# Side-chain replacements in an antibody Fv against MntR

The target is MntR, a bacterial transcriptional regulator: MRESGEDYLEAILTLEHEHKAVRLTDIALHLGVTKPSVNRAMKVLQADGYIHQESYGTIELTPKGRLKAAQVFRRHTVLTTFLSSILGVDSETAEAEACRMEHVLSSDTMERLSAFVENSKTQP

The starting Fv has a heavy chain (HC) and a light chain (LC): VH: EVQLVESGGGLVKPGGSLKLSCAASGFTFSSYWMSWVRQTPEKRLELVAHISKDGSYTYYPDTVKGRFTISRDNAKNTLYLQMSSLKSEDTAMYYCTRFDFRSPEKSYWGQGTTLTVSS VL: DIVMTQSHKFMSTSVGDRVSITCKASQDILSFLAWYQQRPGQSPKLLIYSYFARHTGVPDRFTGSGSGTDFTFTISSVQAEDLAVYYCQQYGKAPLTFGGGTKLEIK

This is the structural model for those sequences.
């Protein structure tokens, strides 16, 4: 999956917690992108089995899509925890840097970092 | 620094109405979804209303739908809950809450205000 | 709506003991679980989010584990100030729902 595809899945999951129905316009506003760009991304994600596009333009995550989006969320949480709670980086900077880092790390590196973070004591 | 201060609770007879307020400070109020969560005398917690940043989307559970209205005034940094047709089962401590689904660590609860519905 | 079940309404323990509180979701909520502490007379305070991550300032004696539908909150060495009601809360699917709470009694 491309980096932008992960951003779309994360946006959809976020919007599902805020909205009962997720529409293309909601995704466009959330990500700061055009509606045609969202529409193209949704067609790719649907073809890959990550989403269903329902009547009236609503978007739903498939079980496969929900698992992938949750993995992206978890990567962000792990990285933010590492930067802020273990390294002492201020929370705003930690969040911004975590967003950049989560797209470049391999699955193996992320798994190792997750294990380290989960077993480490956090600073008080 | 972040403060959520609820007010407007009190004693109301069944069928009555009451409006709760929550004064927010220490953060950019208009940037967050806001909620009302109540705690019953049995210590159960229940979401009773949820509102988007600009107020364009609201959610209510069936137990209060049609009777409660959440609203916000972003210019005054204030969240409201208008309650009508009150029932004894609405007796609870009402909390103003900020919960961020993407960053739950940025969540905050006020001190609460008590509503008692009794004859 | 997703029902969150805490099987024990009360638990009694002594200072220095290890205690574990469980929470079960009626549907898979992946990792989207939070734990709150409510001391007498106070509002709920976030302790743990994303099932394992401690909120700022939370002592490391508080830990969370689990995933999917079964979650555990553990206090490794109970302190007197840990007298409180503990709630789990899911945020995997709207609307937010809470467990019924587990009151921890010390002594």
């Amino acid at each position: 999956m491309r980096e932008s595809g992960e951003d779309y899945l994360e946006a959809i999951l976020t919007l599902e917690h805020e909205h009962k129905a997720v529409r293309l316009t909601d995704i466009a506003l959330h990500l700061g992108v055009t509606k045609p760009s969202v529409n193209r991304a949704m067609k790719v994600l649907q073809a890959d089995g990550y989403i269903h596009q329902e009547s009236y333009g609503t978007i739903e995550l498939t079980p496969k899509g929900r698992l992938k989006a949750a993995q992206v969320f978890r990567r962000h949480t792990v990285l933010t925890t590492f930067l802020s709670s273990i390294l002492g980086v201020d929370s705003e900077t930690a969040e911004a840097e975590a967003c950049r880092m989560e797209h470049v790390l391999s699955s193996d590196t992320m798994e190792r970092l997750s294990a380290f973070v989960e077993n480490s004591k956090t600073q008080p | 620094e972040v403060q959520l201060v609820e007010s407007g609770g009190g004693l109301v007879k069944p069928g009555g109405s009451l409006k709760l307020s929550c004064a927010a400070s220490g953060f950019t109020f208009s940037s967050y979804w806001m909620s009302w969560v109540r705690q019953t005398p049995e210590k159960r917690l229940e979401l009773v209303a949820h509102i988007s940043k600009d107020g364009s989307y609201t959610y209510y559970p069936d137990t209060v739908k049609g009777r409660f209205t959440i609203s916000r005034d972003n210019a005054k940094n204030t969240l409201y809950l208008q309650m009508s047709s009150l029932k004894s089962e609405d007796t609870a401590m009402y909390y103003c809450t900020r919960f961020d689904f993407r960053s739950p660590e940025k969540s905050y609860w006020g001190q609460g205000t008590t509503l008692t519905v009794s004859s | 709506d997703i029902v969150m079940t805490q099987s024990h309404k009360f638990m009694s323990t002594s200072v220095g003991d290890r205690v574990s509180i469980t929470c079960k979701a009626s549907q898979d909520i992946l990792s989207f679980l939070a734990w709150y502490q409510q001391r007498p007379g106070q509002s709920p305070k976030l302790l743990i989010y994303s099932y394992f991550a401690r909120h700022t300032g939370v002592p490391d004696r508080f830990t969370g584990s689990g995933s999917g539908t079964d979650f555990t909150f553990t206090i490794s060495s109970v302190q007197a100030e840990d007298l409180a009601v503990y709630y789990c809360q899911q945020y995997g699917k709207a609307p937010l729902t809470f467990g019924g709470g587990t009151k921890l009694e010390i002594k």

Numbering runs sequentially along each chain, and antibody residues carry an HC or LC label. All structures and effects described here come from computation, not from experiment.

The site is mostly helical. MntR L13, H17, A70 and F73 form a largely nonpolar patch that meets HC F101 and LC F32. MntR E10 and E95 pair with HC R102 and HC K106, respectively, while LC CDR2 lies against MntR T77 and E118, near the target's C-terminal tail. Each mutant is compared with the parent, the best design so far.

## HC F to D at position 101

Q: What happens with F to D at position 101, in HC CDR3?

A: The mutant is predicted to bind far more weakly, and the parent stays. The phenylalanine rests against MntR H17, whereas aspartate leaves no reliable model of the complex. A likely reason is that a short, charged side chain is costly to bury where a nonpolar one fits.

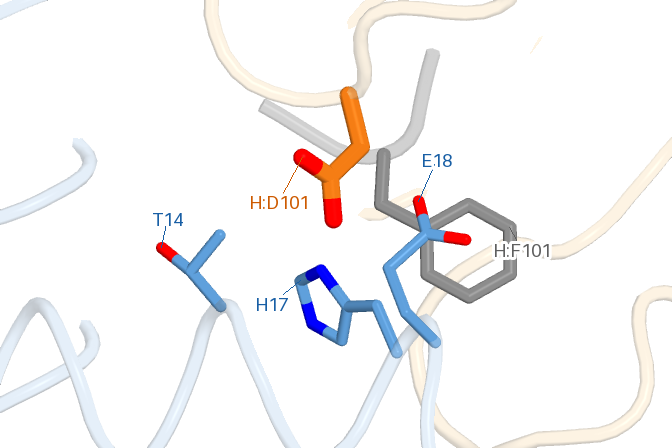
HC F to D at position 101 near MntR T14, H17 and E18, with the old side chain gray, the new one orange and target residues blue. Throughout, dashed lines are the polar contacts of just the one model drawn; the discussion ignores those that don't recur across predictions.

## LC F to H at position 32

Q: How does F to H at position 32, in LC CDR1, fare?

A: Predicted binding is about the same, so the parent stands. Phenylalanine touches MntR L13, A70 and F73; the more polar histidine ring keeps F73 and hydrogen-bonds to H17. The Fv shifts, HC R102 trades MntR E10 for E18, and the HC bonds to MntR E95 disappear. Gains and losses may cancel.

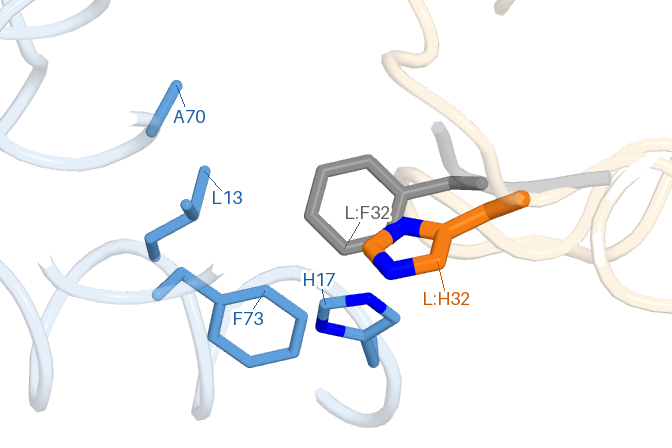
LC F to H at position 32, with MntR L13, H17, A70 and F73.

## LC A to G at position 94

Q: What follows from A to G at position 94, in LC CDR3?

A: The mutant is predicted to bind about as tightly as the parent and is not kept. Alanine leans on MntR H17, while glycine only grazes E16 and H17, suggesting that the methyl group contributes little.

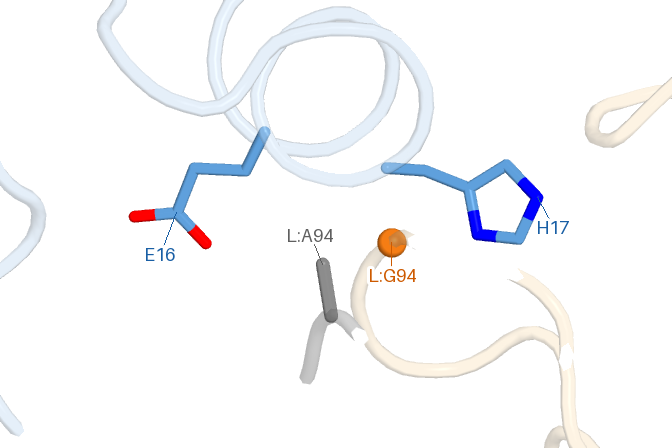
LC A to G at position 94, beside MntR E16 and H17.

## LC Y to F at position 91

Q: What does Y to F at position 91, also in LC CDR3, do?

A: It leaves predicted binding essentially unchanged, and the parent remains. Both residues hydrogen-bond to MntR H17 through the backbone, which needs no side-chain hydroxyl.

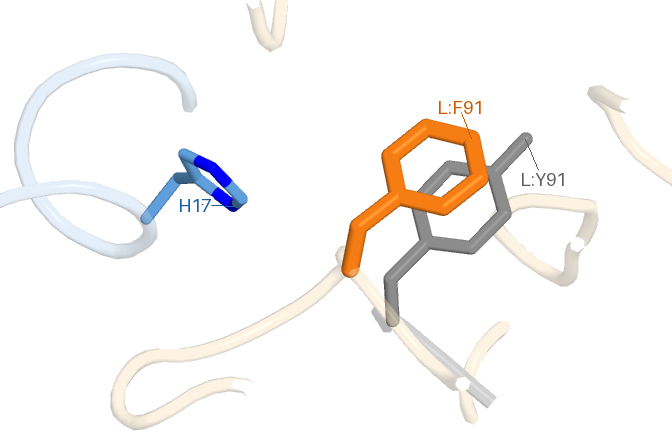
LC Y to F at position 91, beside MntR H17.

## LC R to K at position 54

Q: What is the effect of R to K at position 54, in LC CDR2?

A: No real change in binding is predicted, so lysine is not adopted. Arginine hydrogen-bonds to the backbone of MntR S120, but lysine finds no lasting partner. The salt bridge from HC K106 to MntR E95 also goes, so neither bond appears essential.

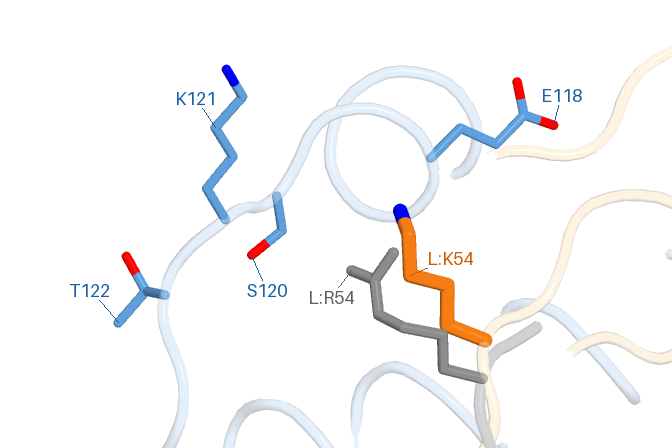
LC R to K at position 54, with MntR E118, S120, K121 and T122.

## HC K to L at position 106 and LC G to N at position 92

Q: How do two CDR3 replacements, HC K to L at position 106 and LC G to N at position 92, act together?

A: The pair is predicted to bind much like the parent, which stays. Leucine exchanges the salt bridge to MntR E95 for packing against S91, E92 and E95. Asparagine loses glycine's backbone hydrogen bond to MntR H17 and only brushes H17 and R66, while LC Y51 loses its bond to MntR E118. The new packing may offset these losses.

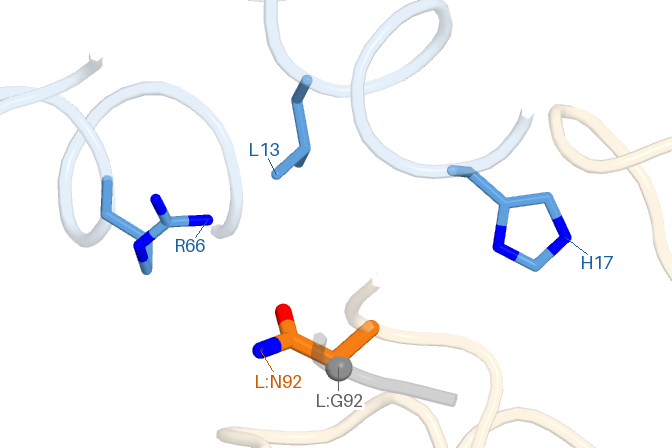
LC G to N at position 92, with MntR L13, H17 and R66.

## HC R to L at position 102 and LC R to E at position 54

Q: What comes of combining HC R to L at position 102 with LC R to E at position 54?

A: This mutant is predicted to bind far more weakly and is dropped. In the parent, HC R102 in CDR3 forms a salt bridge with MntR E10 and lies against F73, and LC R54 bonds to the backbone of MntR S120. The mutant cannot be placed on the target with confidence. Removing two positive charges and adding a negative one plausibly suits this glutamate-rich site poorly, but neither replacement can be blamed alone.

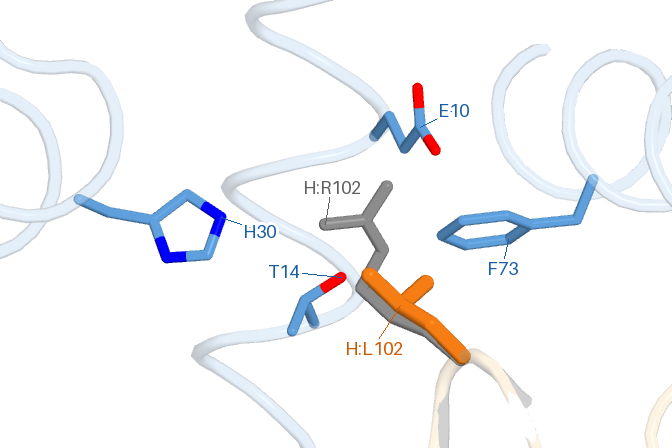
HC R to L at position 102, with MntR E10, T14, H30 and F73.

## LC R to N at position 54

Q: Where does LC R to N at position 54 lead?

A: Predicted binding holds level, and the parent is retained. Asparagine gives up the bond to MntR S120 and scarcely reaches K121. Nearby, LC F52 gains contact with MntR K121, while HC S103 loses its hydrogen bond to MntR E95.

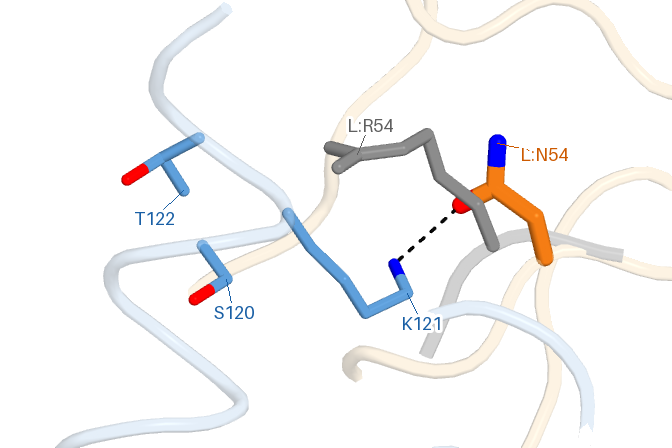
LC R to N at position 54, with MntR S120, K121 and T122.

## HC W to G at position 33

Q: How does the design respond to W to G at position 33, in HC CDR1?

A: It is predicted to bind far more tightly, and the mutant becomes the parent. Tryptophan covers MntR E18 and H19 and hydrogen-bonds to E18; glycine bonds to E18 through its backbone instead. HC Y57 switches from a hydrogen bond to packing at MntR K20, and the HC K106 salt bridge and LC A94 contact are lost. These contacts do not explain so large a gain. Perhaps removing the bulky ring lets the target sit more comfortably.

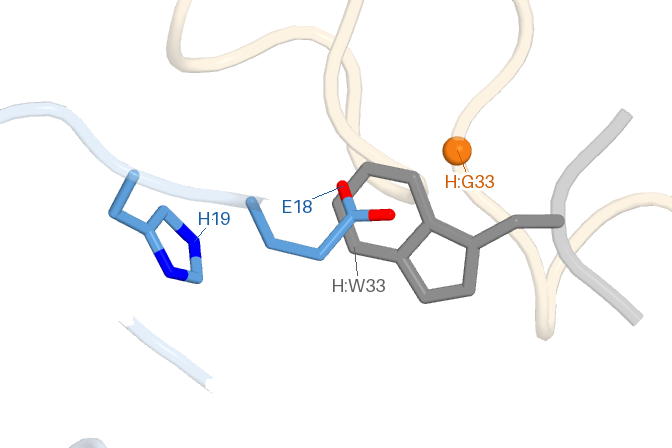
HC W to G at position 33, beside MntR E18 and H19.

## LC R to P at position 54

Q: What does LC R to P at position 54 do in this parent?

A: With proline, the Fv is predicted to bind more tightly, and the replacement is carried forward. Arginine here hydrogen-bonds to MntR T122, whereas proline nestles against K121. LC F52 also meets MntR K121, framework LC R18 reaches MntR P124, and HC K106 regains its salt bridge, though LC Y51 loses its bond to MntR E118. A compact, rigid ring may give the target's tail a better surface to rest on.

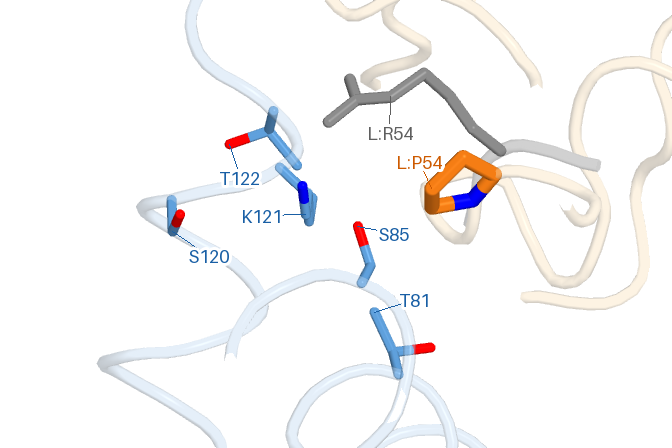
LC R to P at position 54, with MntR T81, S85, S120, K121 and T122.

## HC F to L at position 101 and LC G to L at position 92

Q: What results from HC F to L at position 101 together with LC G to L at position 92?

A: Binding is predicted to stay about the same, so neither is kept. HC L101 touches MntR L13, T14, H17 and F73, just as phenylalanine does in this parent. LC L92 presses against MntR R66, which glycine hardly reaches, and HC R102 gains a hydrogen bond to MntR H76. Given the aspartate result, HC position 101 seems to need nonpolar bulk more than aromaticity, although the second replacement could mask a cost.

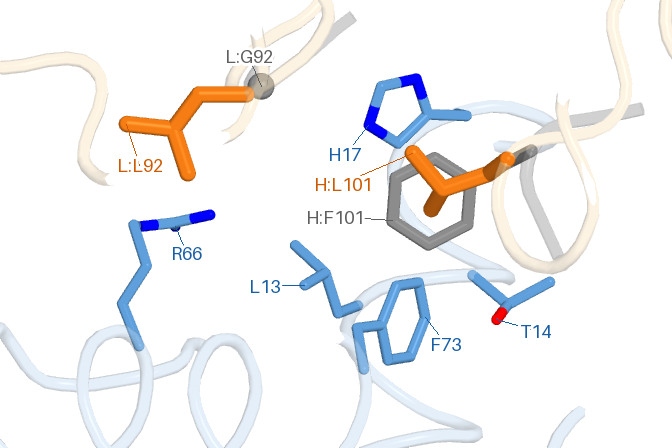
HC F to L at position 101 and LC G to L at position 92, with MntR L13, T14, H17, R66 and F73.

## LC S to Q at position 31 and S to A at position 50

Q: How do S to Q at position 31, in LC CDR1, and S to A at position 50, in LC CDR2, fare?

A: The double mutant is predicted to bind more tightly and takes over as parent. LC S31 has no stable contact, but the longer glutamine hydrogen-bonds to the backbone of MntR A70. LC S50 only skims MntR T77, whereas the less polar alanine packs against it. LC Y51 also recovers its bond to MntR E118. Either replacement, or both, could supply the gain.

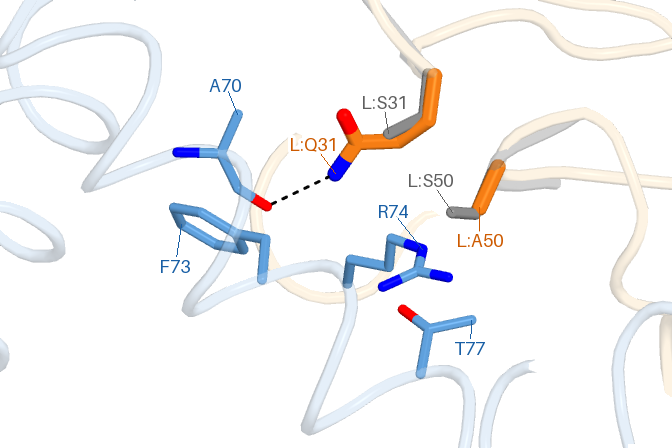
LC S to Q at position 31 and S to A at position 50, with MntR A70, F73, R74 and T77.

## LC F to I at position 32 and Y to N at position 91

Q: What happens when LC F to I at position 32 accompanies LC Y to N at position 91?

A: The resulting Fv is predicted to bind more weakly, so the parent stands. Isoleucine keeps phenylalanine's contact with MntR F73 but not with L13 or A70. Asparagine preserves the backbone bond to MntR H17. LC Q31 moves its hydrogen bond from MntR A70 to R74, and LC T56 loses one to MntR S91. Poorer coverage of the nonpolar patch is a plausible cause, though losing the tyrosine ring may also matter.

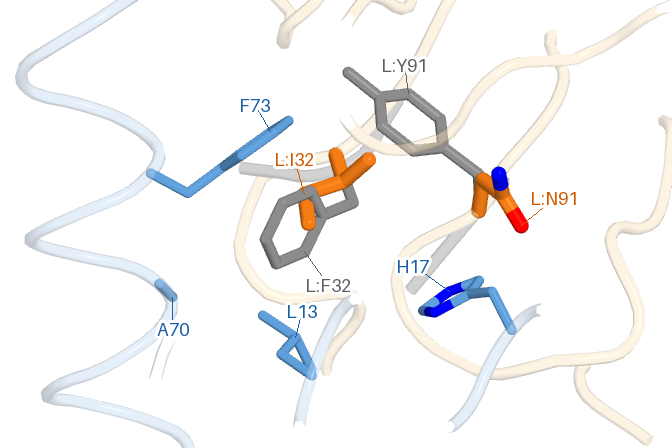
LC F to I at position 32 and Y to N at position 91, with MntR L13, H17, A70 and F73.

## HC S to K at position 103

Q: What is the effect of S to K at position 103, in HC CDR3?

A: The mutant is predicted to bind about equally well and is not adopted. Serine makes only glancing contact with MntR E95, while lysine lies along it and forms a salt bridge. LC T56 loses its bond to MntR S91. That loss, or the cost of stripping water from the charges, may cancel the benefit.

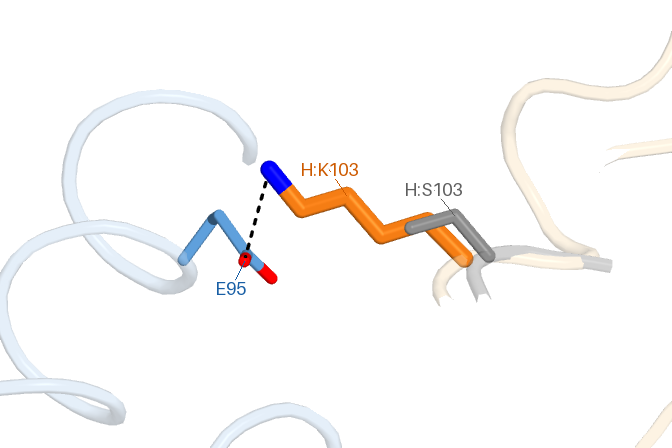
HC S to K at position 103, beside MntR E95.

## What MntR wants from a binder

The best design overall is: VH: EVQLVESGGGLVKPGGSLKLSCAASGFTFSSYGMSWVRQTPEKRLELVAHISKDGSYTYYPDTVKGRFTISRDNAKNTLYLQMSSLKSEDTAMYYCTRFDFRSPEKSYWGQGTTLTVSS VL: DIVMTQSHKFMSTSVGDRVSITCKASQDILQFLAWYQQRPGQSPKLLIYAYFAPHTGVPDRFTGSGSGTDFTFTISSVQAEDLAVYYCQQYGKAPLTFGGGTKLEIK

It carries HC W to G at position 33, with LC S to Q at position 31, S to A at position 50 and R to P at position 54. It is predicted to bind far more tightly than the starting Fv, and its interface is modelled with confidence.

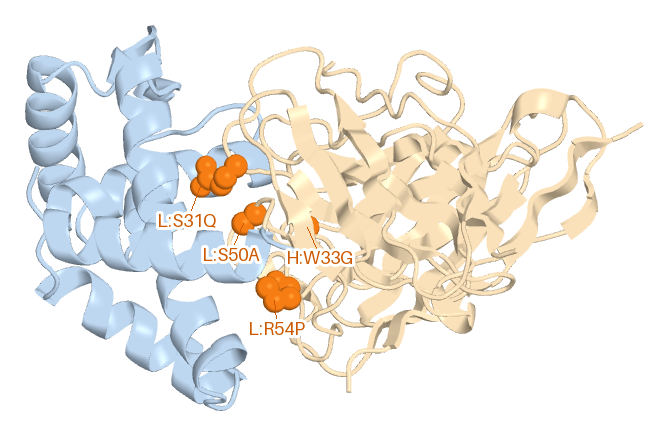
The whole final complex, with MntR pale blue, the Fv pale orange and side chains that differ from the start as orange spheres.

The predictions favor nonpolar bulk at HC 101 and a flat ring at LC 32, together covering MntR L13, T14, H17, A70 and F73. Beside this core, they favor keeping HC R102 paired with MntR E10, and they strongly prefer glycine to tryptophan at HC 33.

Farther along the site, they favor LC Q31 and LC A50 as a pair, facing MntR A70 and T77, and proline at LC 54 against MntR K121. LC Y51 and LC F52 meet MntR E118, and the LC framework supports the tail out to MntR P124.

The predictions argue against aspartate at HC 101, against leucine at HC 102 combined with glutamate at LC 54, and against removing the rings at LC 32 and LC 91 together. Gaining or losing a salt bridge to MntR E95 appears to matter little, so close fit looks a better guide to predicted binding here than extra charge pairs.